Student: The target is sucrase ferredoxin from Corynebacterium.

Target sequence: MPTQRNPRAGQCVTPPGARTDVSENLDAATLCSSGSNEPLPGTAKPGRVVLALEHFGGWGRDILDGEALGEELTAQVKAYLAEHGAQLQFIRKPGKAGQERQERSTRSLYIAWCTGTTDSTPVLERLEITEPADLLSVDLSQPGNTPGAEREDGSLLLVCTHGKRDRCCAVFGRPVALELAQRYSNVWESSHTKGHRFAPSMILLPSNYSYGHLTTDQAAAVLDAAATNRIALTGNRGKGTLDPASQVAELAVLTELTDDHTVDADLLNVYRPGDTTPAHLAGKGPKEKERTTRTVELDTDTAELGADSATPTRWTVHLEQQVVGPVISSCGDPSKNSTVWVPVSVTPLP

Starting minibinder sequence: GIDRAELEAALGPDTPFSAEAVMRDGVSNEELLWFRRRINALIPQIDAAEEGSSRSRELLRRNRELRARKRVLLLARRRARRAR

Here is the predicted structure of the unmutated complex.
Amino acid sequence: MPTQRNPRAGQCVTPPGARTDVSENLDAATLCSSGSNEPLPGTAKPGRVVLALEHFGGWGRDILDGEALGEELTAQVKAYLAEHGAQLQFIRKPGKAGQERQERSTRSLYIAWCTGTTDSTPVLERLEITEPADLLSVDLSQPGNTPGAEREDGSLLLVCTHGKRDRCCAVFGRPVALELAQRYSNVWESSHTKGHRFAPSMILLPSNYSYGHLTTDQAAAVLDAAATNRIALTGNRGKGTLDPASQVAELAVLTELTDDHTVDADLLNVYRPGDTTPAHLAGKGPKEKERTTRTVELDTDTAELGADSATPTRWTVHLEQQVVGPVISSCGDPSKNSTVWVPVSVTPLP
Amino acid sequence: GIDRAELEAALGPDTPFSAEAVMRDGVSNEELLWFRRRINALIPQIDAAEEGSSRSRELLRRNRELRARKRVLLLARRRARRAR
Repeated sequence: MPTQRNPRAGQCVTPPGARTDVSENLDAATLCSSGSNEPLPGTAKPGRVVLALEHFGGWGRDILDGEALGEELTAQVKAYLAEHGAQLQFIRKPGKAGQERQERSTRSLYIAWCTGTTDSTPVLERLEITEPADLLSVDLSQPGNTPGAEREDGSLLLVCTHGKRDRCCAVFGRPVALELAQRYSNVWESSHTKGHRFAPSMILLPSNYSYGHLTTDQAAAVLDAAATNRIALTGNRGKGTLDPASQVAELAVLTELTDDHTVDADLLNVYRPGDTTPAHLAGKGPKEKERTTRTVELDTDTAELGADSATPTRWTVHLEQQVVGPVISSCGDPSKNSTVWVPVSVTPLP
Repeated sequence: GIDRAELEAALGPDTPFSAEAVMRDGVSNEELLWFRRRINALIPQIDAAEEGSSRSRELLRRNRELRARKRVLLLARRRARRAR
């Protein structure tokens, strides 16, 4: 069976940081992300609390391998993140603006509580800190507990450009981030977003929707939707507060609610106590980890579709696992099979 | 429950709705649709406005105000449905 992958997709011949303008001269079929036919839904990077720390130096191959922060601080940060169930991203402003920011005496730290409860909305705060170690002083128990942290009303779009981790992020992500930054003040280059094969790969905070394969115009549409509390569906990989099956189920339901590829975020009411496997509980126990089928129930609040709308307020999504592959997850890696969840029915309650 | 003062602030003087009636009867579709229609009317104006202009900032501020008020009502309704 012929594949759409270019035989050279896994070879990433240009190292990260090369002077080559990667956006102008690349055949999309020659890189691992350009040849992928893997479905995007269910592939989001998990994260319930995400720290985004402006870091000016090199990011290393892995931001927590000791190269960027040194071994001692890296160990402390790892323990801190593990204690709070938190994730770390390094960020920087694209292009010349990022270089100019290195002259400042402070750096930005964003704190995103991406939440999974129906009584709370995602919260984004910003804190200016002097040294990376200052992040250890942030109280991650809830928003509002850290002196000097200010609530942010908007969102951030993190564009993976972590070329030392994977060339496809630099090749596809850097040009998009640079173009977007000319129009938007809330675009940041970011370290690894768990999706090099989907480059340009992005995370929107604080909602924690991930995106892949976006053009610059499609990424701008994500930012425009976020500014008016809408969820953009084109290129959407799912919400990182949900497990993969629930990500797929949520997107399948949202697709039923729109003709224009955006959905008012207020329609979404996905958590119900005692009824479903919430995303953070999925996969408990050996039998749950071995399942090849799932059923996910979701609520939507469809009052806003009109008085005569028959649109349901509860949905059942039946899913099956399918093997896809072989895929190349990162440039230079061997091919391997991956599994995805596929919605096989999306049924409103009778 | 919702705090009466919070509900009064969310409904505001510009809506036709009574905080007393909403507290008694719960949040209905009519309240949420009132906000949706006005929020939806702003979206094409926001999308057409020049980024960073004073008009764009004013439209986004009004959008955030209407959405925050609607959010109070939406969360109150969700809490009431869970309490049943």

Tutor: All structures and binding effects discussed here are computed predictions, and none is measured.

Student: What happens with p.Leu32Ile, p.Ile46Lys, p.Glu51Gln and p.Leu74Phe together?

Tutor: In binder helix 3, Leu32 grazes target Ala303 and Glu304, and Ile46 rests on target Thr228. The binder's loop residue Glu51 brushes target Arg183 and Tyr184, while its Leu74, in helix 4, lies against target Asp266 and Asp301. The predicted effect is negative, so the starting design remains the running best. No reliable pose emerges, and no single mutation can be blamed.

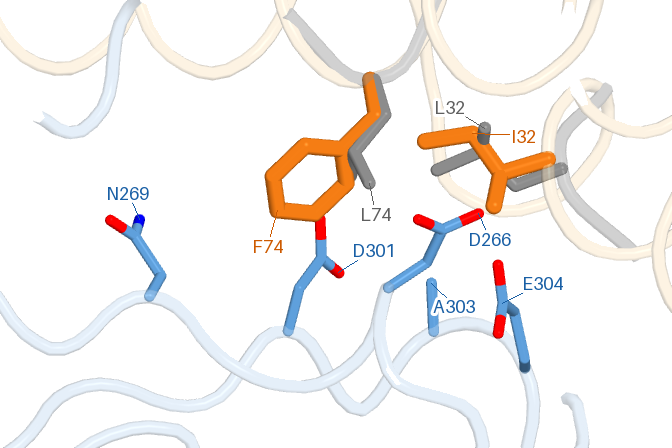
Binder mutations p.Leu74Phe and p.Leu32Ile near target Asp266, Asp301 and Glu304, with old side chains gray, new ones orange and target residues blue. Dashes in these pictures mark polar contacts in a single prediction; the description keeps to bonds found in a majority of the models.

Student: And p.Arg36Ile with p.Lys70Arg?

Tutor: Binder Arg36, in helix 3, touches target Glu304 and Leu305. Binder Lys70, in helix 4, forms salt bridges with target Asp264, Asp266 and Glu304. The pair is expected to reduce affinity and is dropped. Its placement is uncertain, but removing a positive charge beside this acidic patch may contribute.

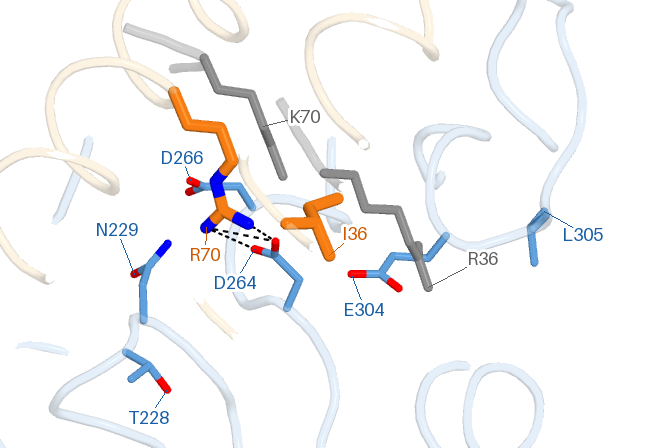
Binder mutations p.Lys70Arg and p.Arg36Ile near target Asp264, Asp266 and Glu304.

Student: What about p.Glu51His, p.Arg71Lys, p.Leu75Met and p.Arg81Met?

Tutor: Binder Glu51 has only its light loop contacts. In binder helix 4, Arg71 touches target Thr121 and pairs with target Asp266, Leu75 grazes target Thr118 and Asp119, and Arg81 has no steady partner. This variant is expected to enhance affinity greatly and becomes the running best.

Binder His51 now rests on target Tyr184 and hydrogen-bonds to target Asp224. Binder Lys71 keeps the salt bridge, hydrogen-bonds to target Thr121 and, like binder Met75, touches target Asp119. Binder Met81 lies against target Ala310, Thr311 and Pro312. Elsewhere, binder Arg64 gains a salt bridge to target Asp153, while binder Lys70 and Arg82 lose theirs to target Asp266 and Asp119, respectively. Added packing plausibly helps, though the credit belongs to the whole set.

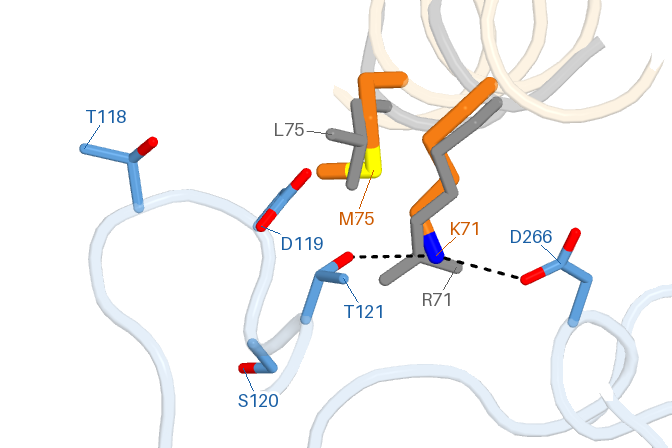
Binder mutations p.Arg71Lys and p.Leu75Met near target Asp119, Thr121 and Asp266.

Student: How do p.Ser56His and p.Glu65Pro fare?

Tutor: Both positions lie in binder helix 4 without lasting target contact. The predicted effect is positive, and both mutations join the running best. Neither new residue engages the target, and some packing on target Ala227, Thr228 and Leu305 disappears. The contacts don't explain this gain, and proline usually disrupts helices.

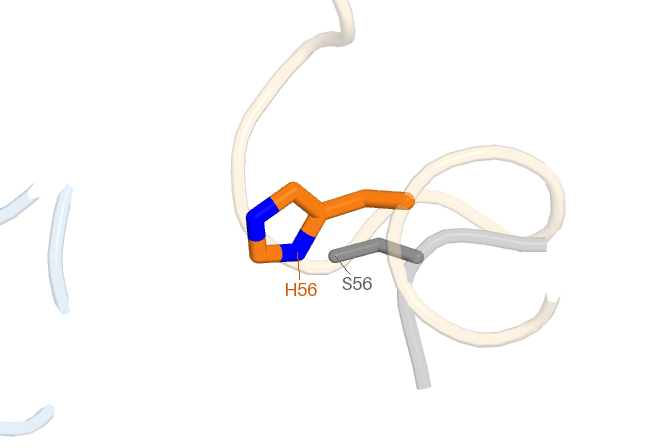
Binder mutation p.Ser56His, with no target residue close enough to draw.

Student: What comes of p.Leu33Phe, p.Arg36Thr, p.Leu74Tyr and p.Arg82Leu?

Tutor: In binder helix 3, Leu33 skims target Glu304, and Arg36 now pairs with target Asp264 and Glu304. In binder helix 4, Leu74 rests on target Asp266, and Arg82 grazes target Val270. The predicted effect is strongly negative, so the running best stands. No dependable pose results; lost salt bridges or crowding by the aromatic rings are possible causes.

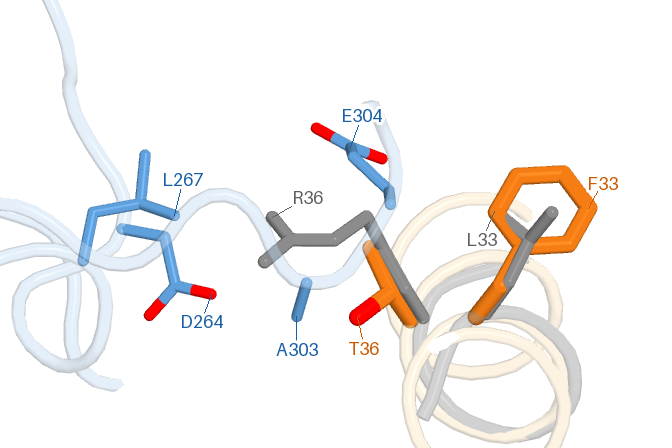
Binder mutations p.Arg36Thr and p.Leu33Phe near target Asp264 and Glu304.

Student: And p.His51Ile with p.Arg78Tyr?

Tutor: Binder His51 rests on target Tyr184. Binder Arg78, in helix 4, hydrogen-bonds to the backbone of target Asp266 and Leu268, touches target Asn269 and forms a salt bridge with target Asp301. This variant is expected to reduce affinity sharply and is set aside. It cannot be placed reliably, but tyrosine probably cannot replace arginine's charged network.

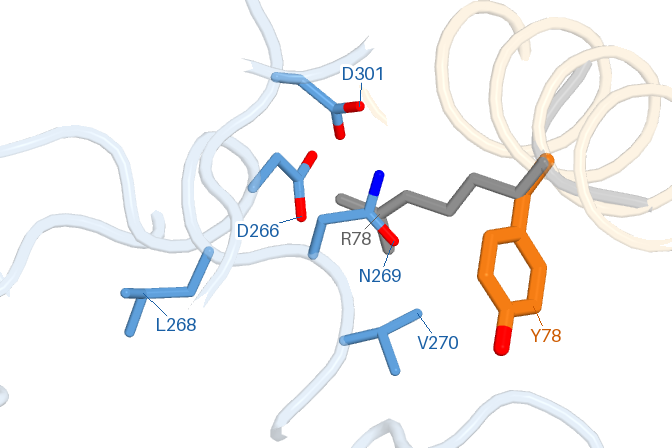
Binder mutation p.Arg78Tyr near target Asp266, Leu268 and Asp301.

Student: What about p.Asp47Leu, p.His51Pro, p.Met75Glu and p.Met81Arg?

Tutor: Binder Asp47, in helix 3, pairs with target Arg230 but sits near the like-charged target Asp224. Binder His51 touches target Tyr184, binder Met75 meets target Asp119, and binder Met81 lies against target Ala310 and Pro312. Together the mutations have a negative predicted effect, and none is kept.

Binder Leu47 touches target Asp224, and Pro51 keeps the tyrosine contact, but binder Glu75 and Arg81 only graze the target. Losing the methionine packing and the bridge to target Arg230 may outweigh a new bridge between binder Glu50 and target Arg183.

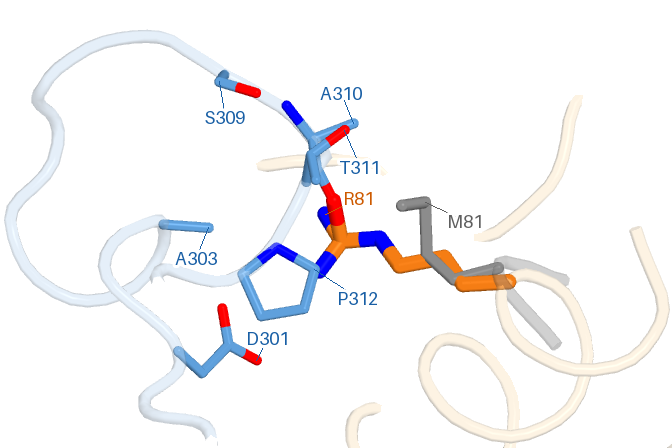
Binder mutation p.Met81Arg near target Asp301, Ala310 and Pro312.

Student: What does p.Arg78Ser do alone?

Tutor: It replaces the binder arginine that holds the target's backbone and Asp301. It is expected to reduce affinity greatly, leaving the running best unchanged. Serine merely brushes target Val270 and Tyr271, and binder Arg36 trades its bridge to target Asp264 for a backbone hydrogen bond to target Ala303. Serine apparently lacks the necessary reach and charge.

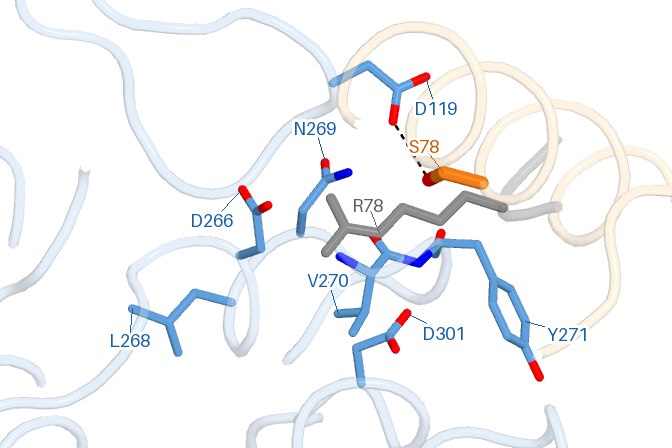
Binder mutation p.Arg78Ser near target Asp266, Val270, Tyr271 and Asp301.

Student: And p.Ile43Gln?

Tutor: Binder Ile43, in helix 3, lies against target Thr228 and Arg230. Predicted affinity is essentially unchanged, so isoleucine stays. Glutamine keeps those contacts and adds a hydrogen bond to target Thr228, which may only repay the cost of taking its amide out of water.

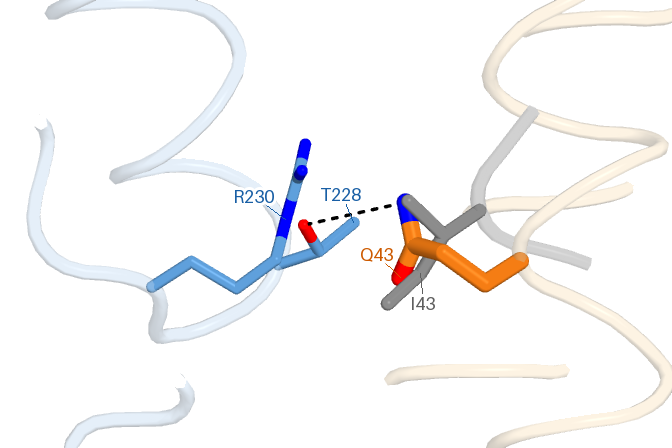
Binder mutation p.Ile43Gln near target Thr228 and Arg230.

Student: How does p.Leu74Glu fare?

Tutor: Binder Leu74 sits against target Asp266. A strongly negative effect is predicted, and leucine is retained. There is no trustworthy pose, but repulsion between glutamate and the target's acidic patch is a likely cause.

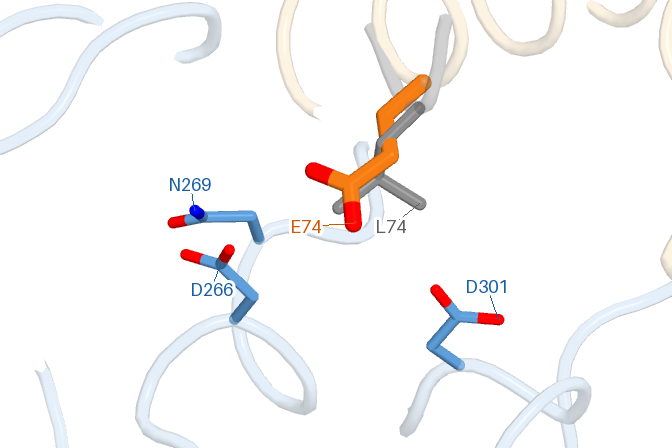
Binder mutation p.Leu74Glu near target Asp266, Asn269 and Asp301.

Student: What about p.Leu74Arg with p.Met75Gly?

Tutor: Binder Leu74 and Met75 rest on target Asp266 and Asp119, respectively. The pair is expected to reduce affinity and is not carried forward. Binder Arg74 forms salt bridges with target Asp266, Asp301 and Glu304 and hydrogen-bonds to the backbone of target Asp266 and Leu268. However, binder Lys71 and Arg78 lose their bonds to target Asp266, and binder Gly75 has no steady contact. The new arginine may compete with its neighbors, while glycine removes packing and may loosen the helix.

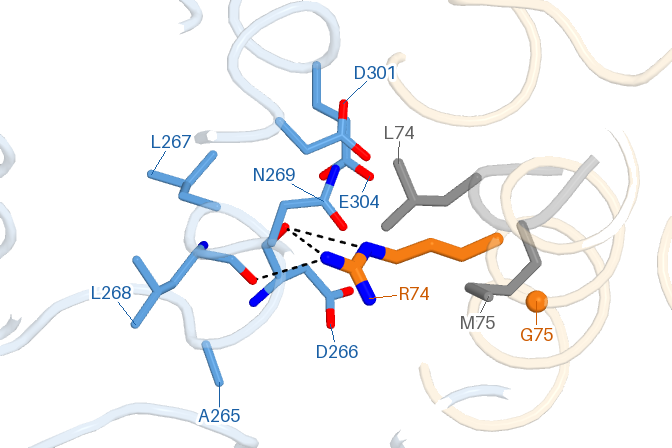
Binder mutations p.Leu74Arg and p.Met75Gly near target Asp266, Asp301 and Glu304.

Student: And p.Arg67Thr?

Tutor: Binder Arg67, in helix 4, hydrogen-bonds to the backbone of target Ala227 and touches target Thr228 and Asn229. The mutation is expected to enhance affinity and enters the running best. Threonine keeps only the contact with target Asn229, and binder Asp47 no longer sits close to target Asp224. Eased repulsion might help, though the contacts offer no firm explanation.

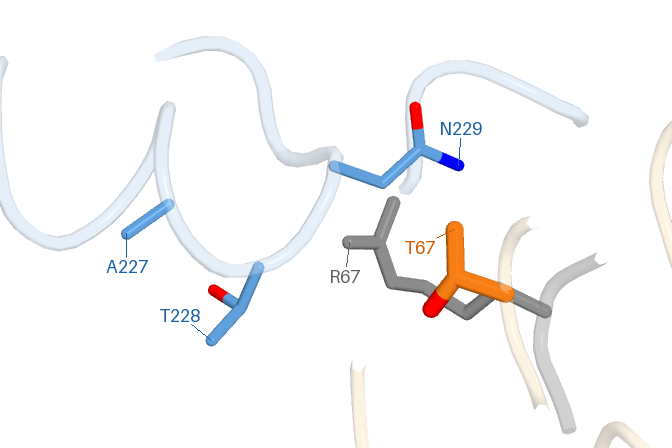
Binder mutation p.Arg67Thr near target Ala227, Thr228 and Asn229.

Student: What happens with p.Arg78Phe?

Tutor: Binder Arg78 still bonds to the target's backbone and Asp301 while touching its Asn269. Here the predicted effect is large and negative, so arginine stays. Phenylalanine retains only the packing on target Asn269. Alongside the serine and tyrosine variants, this suggests that neither bulk nor a hydroxyl can replace arginine's charge and hydrogen bonds.

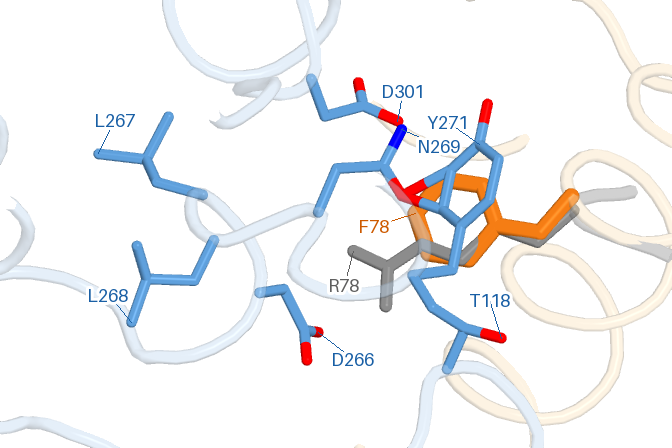
Binder mutation p.Arg78Phe near target Asp266, Leu268, Asn269 and Asp301.

Student: And p.Arg36Asn, p.Ile43Leu, p.Leu74Phe and p.Arg79Pro?

Tutor: Binder Arg36 pairs with target Asp264 and touches target Glu304. Binder Ile43 and Leu74 rest on target Arg230 and Asp266, respectively, and binder Arg79, in helix 4, grazes target Asp119. This combination is expected to reduce affinity substantially and is dropped. No convincing pose emerges; lost charge, aromatic bulk or a proline beside binder Arg78 could each contribute.

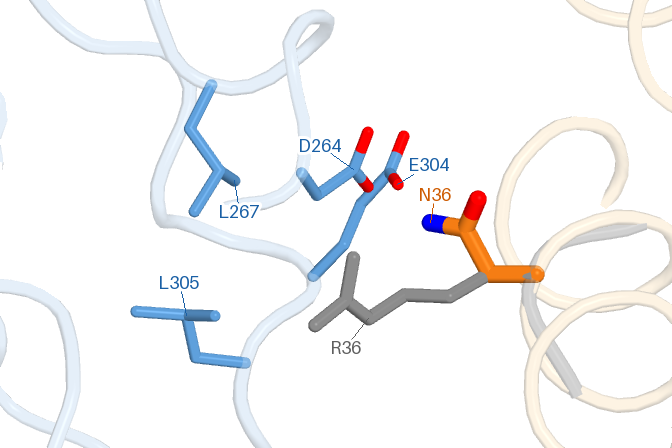
Binder mutation p.Arg36Asn near target Asp264 and Glu304.

Student: Which design is best overall?

Tutor: The one carrying p.Glu51His, p.Ser56His, p.Glu65Pro, p.Arg67Thr, p.Arg71Lys, p.Leu75Met and p.Arg81Met. Together these are expected to enhance affinity greatly over the start, and the interface is modelled with confidence.

Final sequence: GIDRAELEAALGPDTPFSAEAVMRDGVSNEELLWFRRRINALIPQIDAAEHGSSRHRELLRRNRPLTARKKVLLMARRRAMRAR

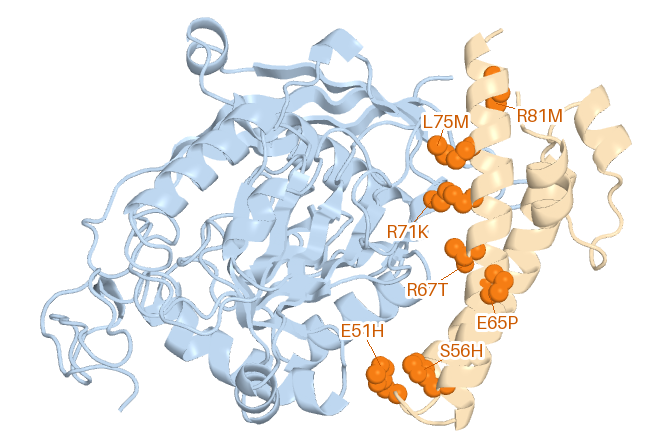
The final complex, with the target pale blue, the binder pale orange and side chains that differ from the start as orange spheres.

Student: What does this target want from a binder?

Tutor: The predictions favor positive side chains facing the target's acidic patch of Asp264, Asp266, Asp301 and Glu304. Binder Arg78 is the clearest case, combining a salt bridge with hydrogen bonds to the target backbone. Binder Arg36, Lys70 and Lys71 supply further bridges.

Around these, the favored design has nonpolar packing: binder Leu74 on target Asp266, binder Met75 on target Ser120, and binder Ile46 on target Thr228. Binder position 43 accepts isoleucine or glutamine against target Arg230, which also pairs with binder Asp47. Binder His51 rests on target Tyr184 and hydrogen-bonds to the backbone of target Arg183, and threonine is preferred to arginine at binder position 67.

The predictions argue against replacing binder Arg78 or putting an acid at binder position 74. They also disfavor variants that lose binder Arg36 or Met75, or carry an aromatic ring at position 74, although those changes appear only alongside other mutations.